Side-chain replacements in a nanobody designed against L-rhamnose mutarotase

The starting design was a nanobody (VHH) modelled across a long loop and the neighbouring helices and strands of its target, L-rhamnose mutarotase from Actinomycetes. All structures and binding effects described here were computed, not measured. Residues are numbered sequentially along each chain, without an antibody numbering scheme.

Target sequence: MVSTPTVDQILNDTTQKSDSRCGFVLRVREDKLDEYLQAHCHVWEEMRDALSRSGWRNYSLFVDPETAVVFGYFEADDVWQAMNCMENEEINTKWQAEMAQYFVQPDGGTNYFLSQYFYLQ

Starting nanobody sequence: DVQLVESGGGLVQPGGSLRLSCVASGFDDREYPMGWVRQAPGKGLEWVSEIIPFFIITYADSVKGRFAISRDNAKNTLYLQMNRLKPEDTAVYYCARGEDGPSGKFYAGQGTQVTVSS

Predicted starting complex, target first:
Amino acid sequence: MVSTPTVDQILNDTTQKSDSRCGFVLRVREDKLDEYLQAHCHVWEEMRDALSRSGWRNYSLFVDPETAVVFGYFEADDVWQAMNCMENEEINTKWQAEMAQYFVQPDGGTNYFLSQYFYLQ
Amino acid sequence: DVQLVESGGGLVQPGGSLRLSCVASGFDDREYPMGWVRQAPGKGLEWVSEIIPFFIITYADSVKGRFAISRDNAKNTLYLQMNRLKPEDTAVYYCARGEDGPSGKFYAGQGTQVTVSS
């Protein structure tokens, strides 16, 4: 059976060391990419404050405008704890409800976390 | 072991509401994309909603504005609030946990039946 088991082994071995860094992918609707990006020109101040309070650092969003794929990255002392803290913020619930309109229909792999396979301090 | 147990389905009239629950165990549900998938009689699987933990929520166009996904981390429970139900929403609804990456593979529970009929 060959479903790229070498790739799976490499990713499983390297991702377990990265509680400090989180990468993820968002798939935005191509016909709504402009609106999505415009919303991020003026991210709500309360949302910015919540991210900082929750320990998110070096938070960046990158986009490929031809495909409307967005790559996100952030750092924290513990990314899972930082995400959990954000989940408890009421403003995050409102923000996520506002952003939901921009994403492609779910297909079981629309938005997902990425595996880190290389790190240079 | 990964287990997902759905509940809350039933028979409801058009225009009614239901709230589905999914209790997760065997994994940290904060670390995985989760969602709801349904299968109407004689049809394939349709993803209804997905959530990356706390951060990103998506909906199928057919349910947008009527359904709302949410979670309670203290109870390891995922919810689907379904409002203004239509006969077309009749299906078995499955709670699903995705894998990392775009593979499309997922774990699902046994499902809960929702029937919308007058």
């Amino acid at each position: 059976m060959v479903s790229t088991p070498t790739v799976d082994q490499i990713l499983n071995d390297t991702t377990q060391k990265s509680d400090s860094r989180c990468g993820f992918v968002l798939r935005v609707r191509e016909d709504k990419l402009d609106e999505y990006l415009q919303a991020h020109c003026h991210v709500w101040e309360e949302m910015r404050d919540a991210l900082s309070r929750s320990g998110w650092r070096n938070y960046s969003l990158f986009v490929d405008p031809e495909t409307a794929v967005v790559f996100g990255y952030f750092e924290a002392d513990d990314v899972w704890q930082a995400m959990n803290c954000m989940e408890n913020e009421e403003i995050n619930t409102k923000w996520q409800a506002e952003m939901a309109q921009y994403f492609v229909q779910p297909d079981g792999g629309t938005n997902y976390f990425l595996s880190q396979y290389f790190y240079l301090q | 072991d990964v287990q997902l147990v759905e509940s809350g389905g039933g028979l409801v009239q058009p225009g009614g509401s239901l709230r589905l629950s999914c209790v997760a165990s065997g994994f940290d549900d904060r670390e995985y994309p989760m969602g709801w998938v349904r299968q109407a009689p004689g049809k394939g699987l349709e993803w209804v909603s997905e959530i990356i933990p706390f951060f990103i929520i998506t909906y199928a166009d057919s349910v947008k504005g009527r359904f709302a996904i949410s979670r309670d981390n203290a109870k390891n429970t995922l919810y689907l609030q379904m409002n203004r139900l239509k006969p077309e929403d009749t299906a078995v609804y499955y709670c699903a946990r995705g894998e990392d990456g775009p593979s499309g593979k997922f774990y699902a529970g046994q499902g809960t039946q929702v029937t919308v009929s007058s």

Binder W47, E50, I52, P53, T58 and P102 lined the target loop running from F103 to F113. Binder F54 lay among target W56, M83 and E87, while binder F55 met target W56 and binder I56 met target L26 and F103. Binder R30, E31, R71 and N73 faced the helical stretch from target W80 to E87, and binder D61 formed a salt bridge with target R29.

The I56E mutant showed a large predicted loss of binding relative to the start. The isoleucine had rested against target L26 and F103, whereas the mutant could not be placed reliably. A carboxylate is costly to remove from water and probably suited these nonpolar neighbours poorly.

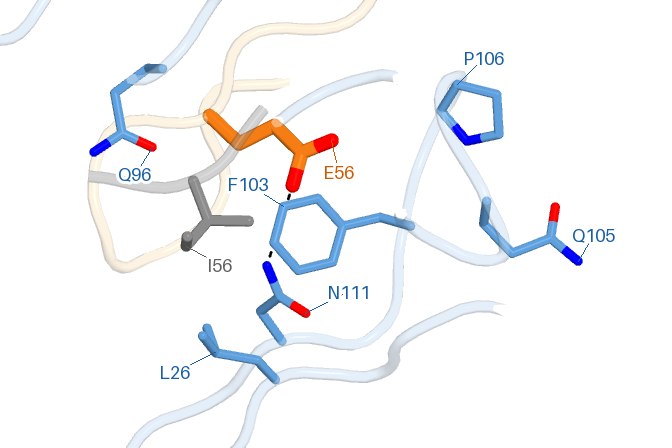
I56E near target L26, F103 and N111, with the old side chain in gray, the new one in orange and target residues in blue. Throughout, dashed lines are the polar contacts of just the one model drawn; the text goes by what most predictions agree on, which may be fewer bonds.

Together, E50N, I57Y and G101I were predicted to impair binding severely, leaving the pose uncertain. Binder E50 had hydrogen-bonded to target T110 and the backbone of G108 and G109, while binder I57 and G101 had only grazed the target. Disruption of those bonds was a plausible cause, though no replacement was isolated.

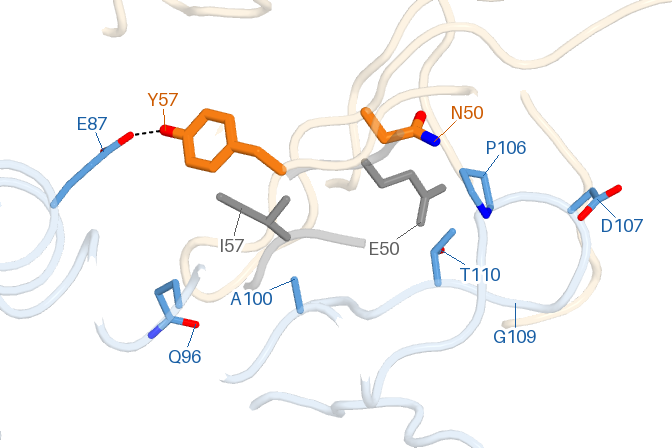
E50N and I57Y with target A100, P106, G109 and T110.

With E50Y, I56M and T58S, predicted affinity decreased sharply, and no dependable pose emerged. The original side chains had collectively covered target L26, F103, P106 and G108. A bulky ring, a more flexible chain and a missing methyl group could each have disturbed that fit.

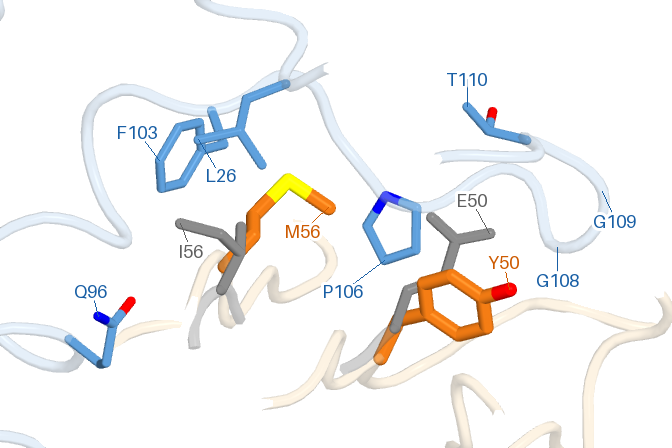
E50Y and I56M with target L26, F103, P106 and G108.

The predicted effect of E50R, I57L and T58R was strongly negative. Binder E50 and T58 had both touched target P106, and I57 had been peripheral. Two long, positive side chains may have been hard to accommodate against the loop, but the mutant's placement was too uncertain to tell.

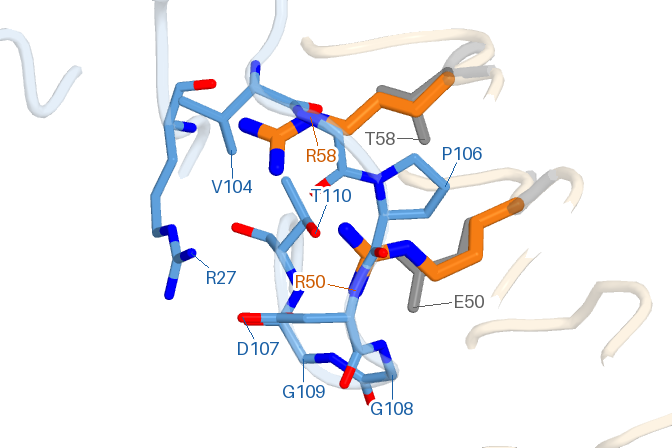
E50R and T58R, overlaid on the earlier design's pose, with the target loop from V104 to T110.

Combining I52L, I56P and G101Y left predicted affinity about the same, and the start was retained. Leucine kept the contact with target N111 and added F113, proline kept target F103 but exchanged L26 for Q96, and tyrosine found no consistent partner. Binder F55 took up target L26, which, with new backbone hydrogen bonds, may have offset contacts lost by binder P53 and F54.

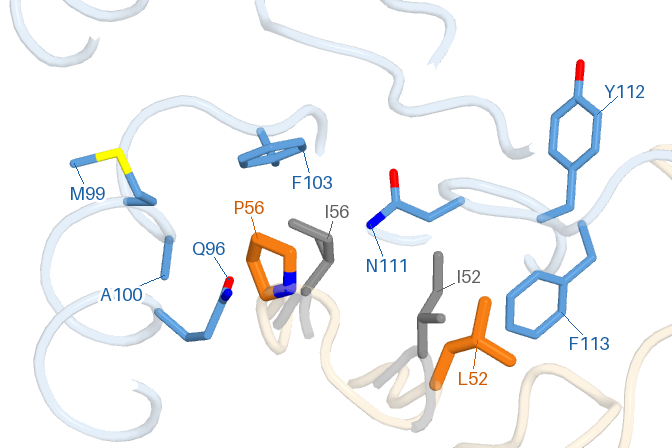
I56P and I52L with target Q96, F103, N111 and F113.

E50H alone was predicted to diminish binding greatly and gave no reliable pose. Glutamate had sat near the like charge of target D107, but its hydrogen bonds apparently outweighed that cost. A carboxylate can accept several such bonds from a glycine-rich loop, an arrangement that histidine would struggle to copy.

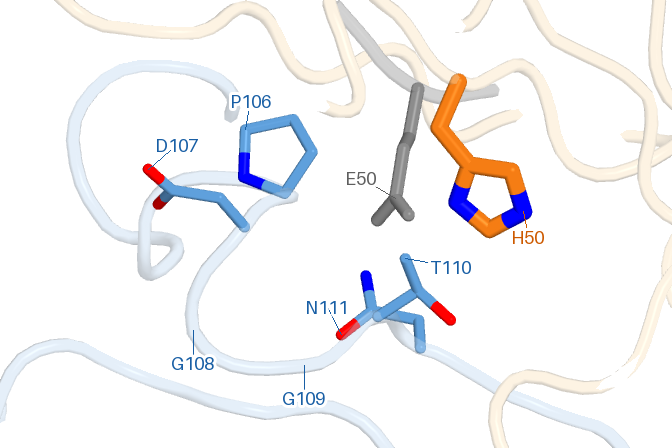
E50H with the target loop from P106 to N111.

The mutant carrying E50R, I52W and F55S gave a predicted loss. It replaced the loop-binding glutamate along with the side chains that had met target N111 and W56. Its new contacts could not be established, and the three contributions could not be separated.

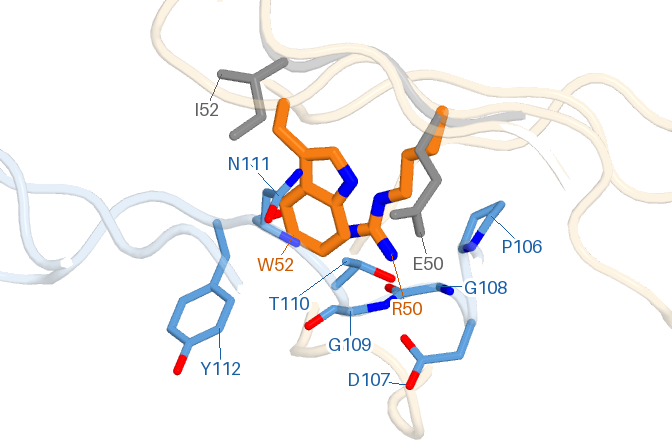
E50R and I52W, overlaid on the earlier design's pose, with the target loop from P106 to Y112.

E31K was predicted to improve binding, and this mutant became the best design so far. Both glutamate and lysine lay against target W80, so the contacts alone did not explain the gain. Lysine may have been the better partner because its hydrocarbon stem and positive tip both suit an electron-rich aromatic ring.

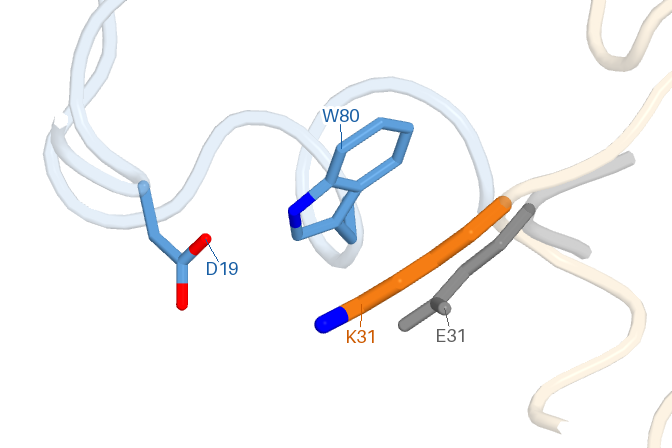
E31K with target D19 and W80.

On the E31K background, R30I had a neutral predicted effect and was not kept. Arginine had only brushed target W80, Q81 and N84, whereas isoleucine settled against W80 and M83. This closer nonpolar contact brought no evident advantage by itself.

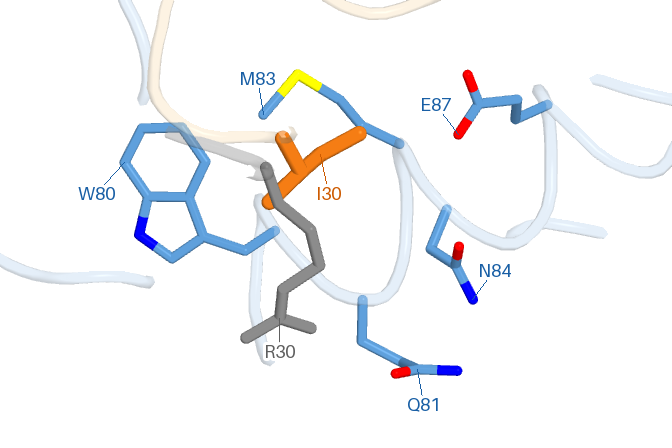
R30I with target W80, Q81, M83 and N84.

Predicted affinity was essentially unchanged by I57Q, which was also set aside. Either side chain made only glancing contact with target A100, consistent with a tolerant position at the rim. An added hydrogen bond from binder D61 to target Q105 made no apparent difference.

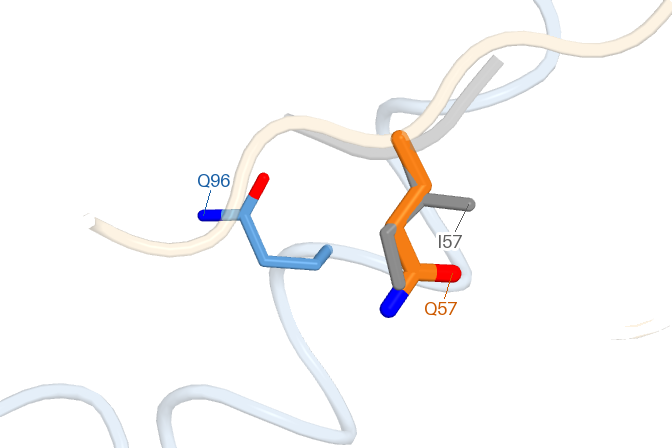
I57Q with target Q96.

E50V, I52L and G104I together were predicted to impair binding relative to the best design so far. Valine touched target P106 and T110 but lacked glutamate's hydrogen bond to the G108 backbone. Leucine kept target N111 but lost F113, which isoleucine reached in this background, and binder position 104 went from marginal contact to none that persisted. Any of these changes could have loosened the hold on the loop.

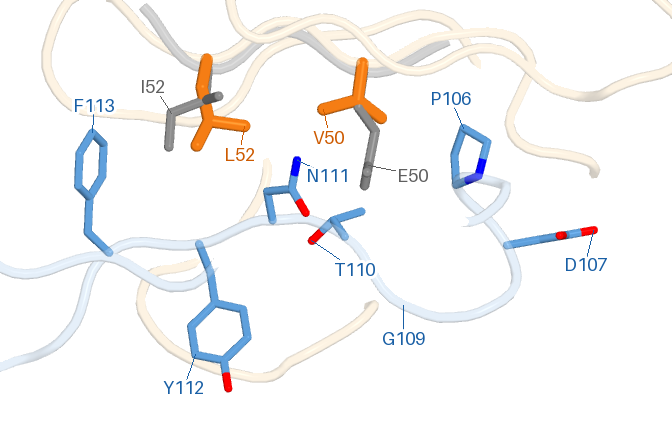
E50V and I52L with target P106, T110, N111 and F113.

I56V produced neither a predicted gain nor a loss and was not carried forward. The shorter valine gave up target N111 but preserved L26 and F103, suggesting that the nonpolar contacts mattered more here.

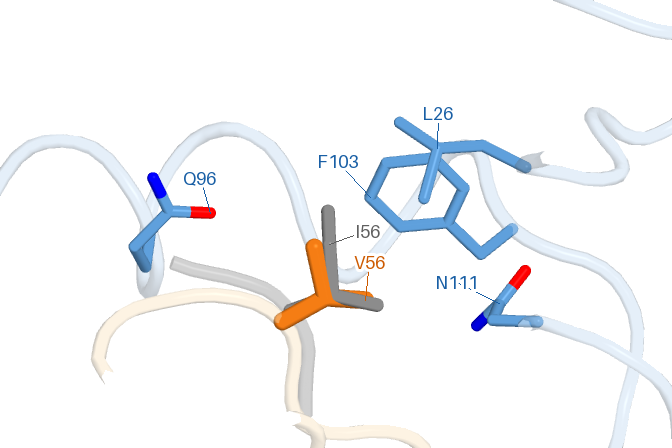
I56V with target L26, F103 and N111.

The predicted effect of Y32F was negligible, and tyrosine stayed. Both rings only skimmed target F113, so the hydroxyl group probably contributed little to the interface.

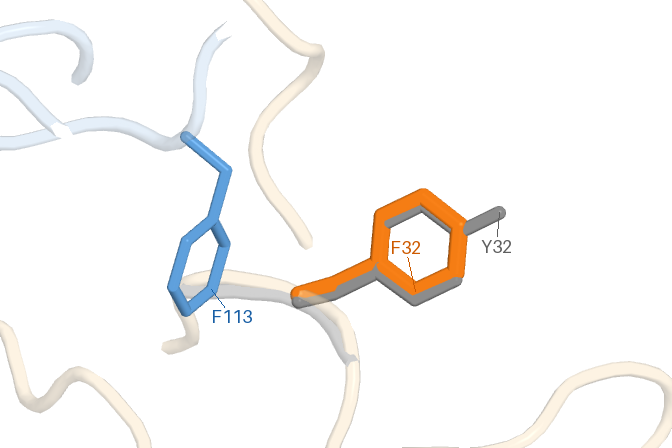
Y32F with target F113.

The combination of R30I, P53M and F54A was predicted to boost binding and joined E31K in the best design so far. Isoleucine engaged target M83, where arginine had made only light contacts nearby. Methionine kept proline's contact with target F113 and extended to F24 and M83. Alanine lost target W56 but retained M83, M86 and a backbone hydrogen bond to N92, and it added E87. Removing the phenyl ring may have made room for methionine, although neither replacement was tested alone.

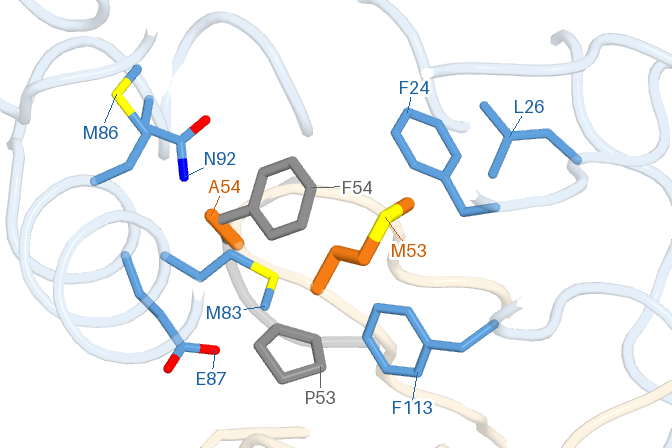
F54A and P53M with target F24, M83, M86, E87 and F113.

When F55I was added, predicted affinity increased, and the replacement was kept. Phenylalanine had lain against target W56 and Q96. Isoleucine instead reached the hydrophobic cluster of target F24, L26, M83 and F113 while preserving the backbone hydrogen bond to Q96. Binder M53 left that cluster for target E87, binder A54 gained target W56, and binder I30 gained target N84. The compact, branched side chain probably fitted the cluster better than the ring could.

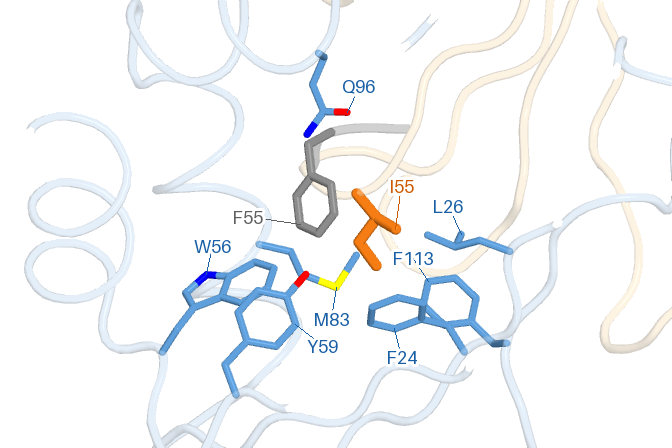
F55I with target F24, L26, W56, M83 and F113.

On that design, I52L had a negative predicted effect and was dropped. Both isomers contacted target N111, Y112 and F113, but binder I30 lost target M83 and N84, and binder A54 lost target W56. Binder E50 gained a hydrogen bond to the target G109 backbone while approaching the like charge of D107. The altered branching may have shifted how the whole nanobody sat.

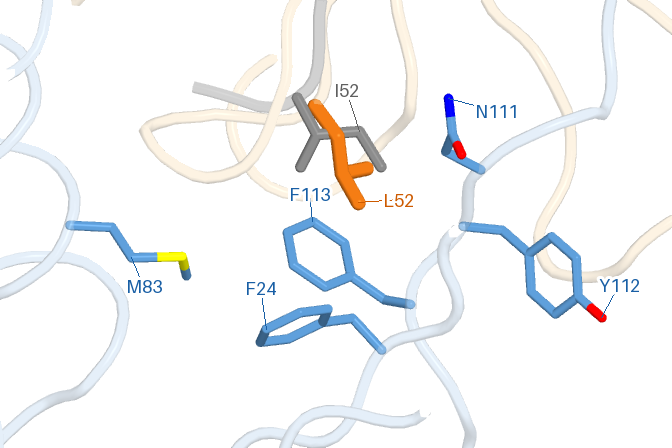
I52L with target N111, Y112 and F113.

The best design overall carried R30I, E31K, P53M, F54A and F55I, with a confidently modelled interface and a large predicted gain over the start.

Final nanobody sequence: DVQLVESGGGLVQPGGSLRLSCVASGFDDIKYPMGWVRQAPGKGLEWVSEIIMAIIITYADSVKGRFAISRDNAKNTLYLQMNRLKPEDTAVYYCARGEDGPSGKFYAGQGTQVTVSS

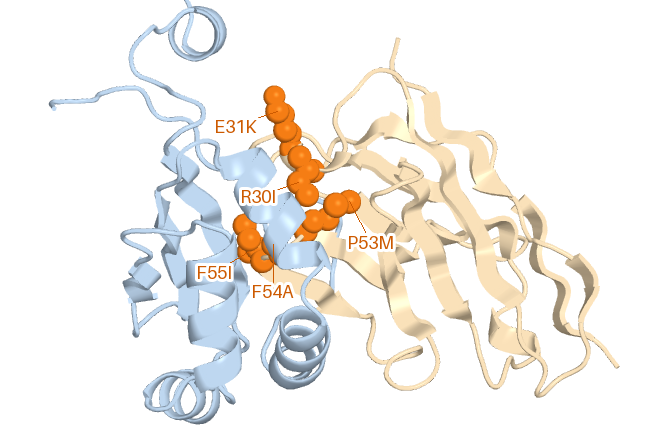
The final complex, with the target in pale blue, the binder in pale orange and side chains that differ from the start as orange spheres.

Against this target, the predictions favored covering the hydrophobic surface formed by F24, L26, M83 and F113, with isoleucine preferred to phenylalanine at binder position 55. That preference was seen alongside binder I30, M53 and A54, whose benefit was shown only as a group. Lysine was favored over glutamate at binder position 31, beside target W80, and isoleucine over leucine at position 52, against target N111 to F113. Binder position 56 suited a compact nonpolar side chain next to target F103, whereas positions 32 and 57 tolerated the single replacements tried.

The predictions also favored leaving the grip on the target loop around P106 intact, where binder W47, E50, T58 and D61 sat. Glutamate at position 50 appeared worth keeping: every mutant that replaced it showed a predicted loss, although only histidine was tested alone and the glutamate's hydrogen bonds were absent from the final model. The clearest things to avoid were replacing that glutamate and placing a negative charge at binder position 56.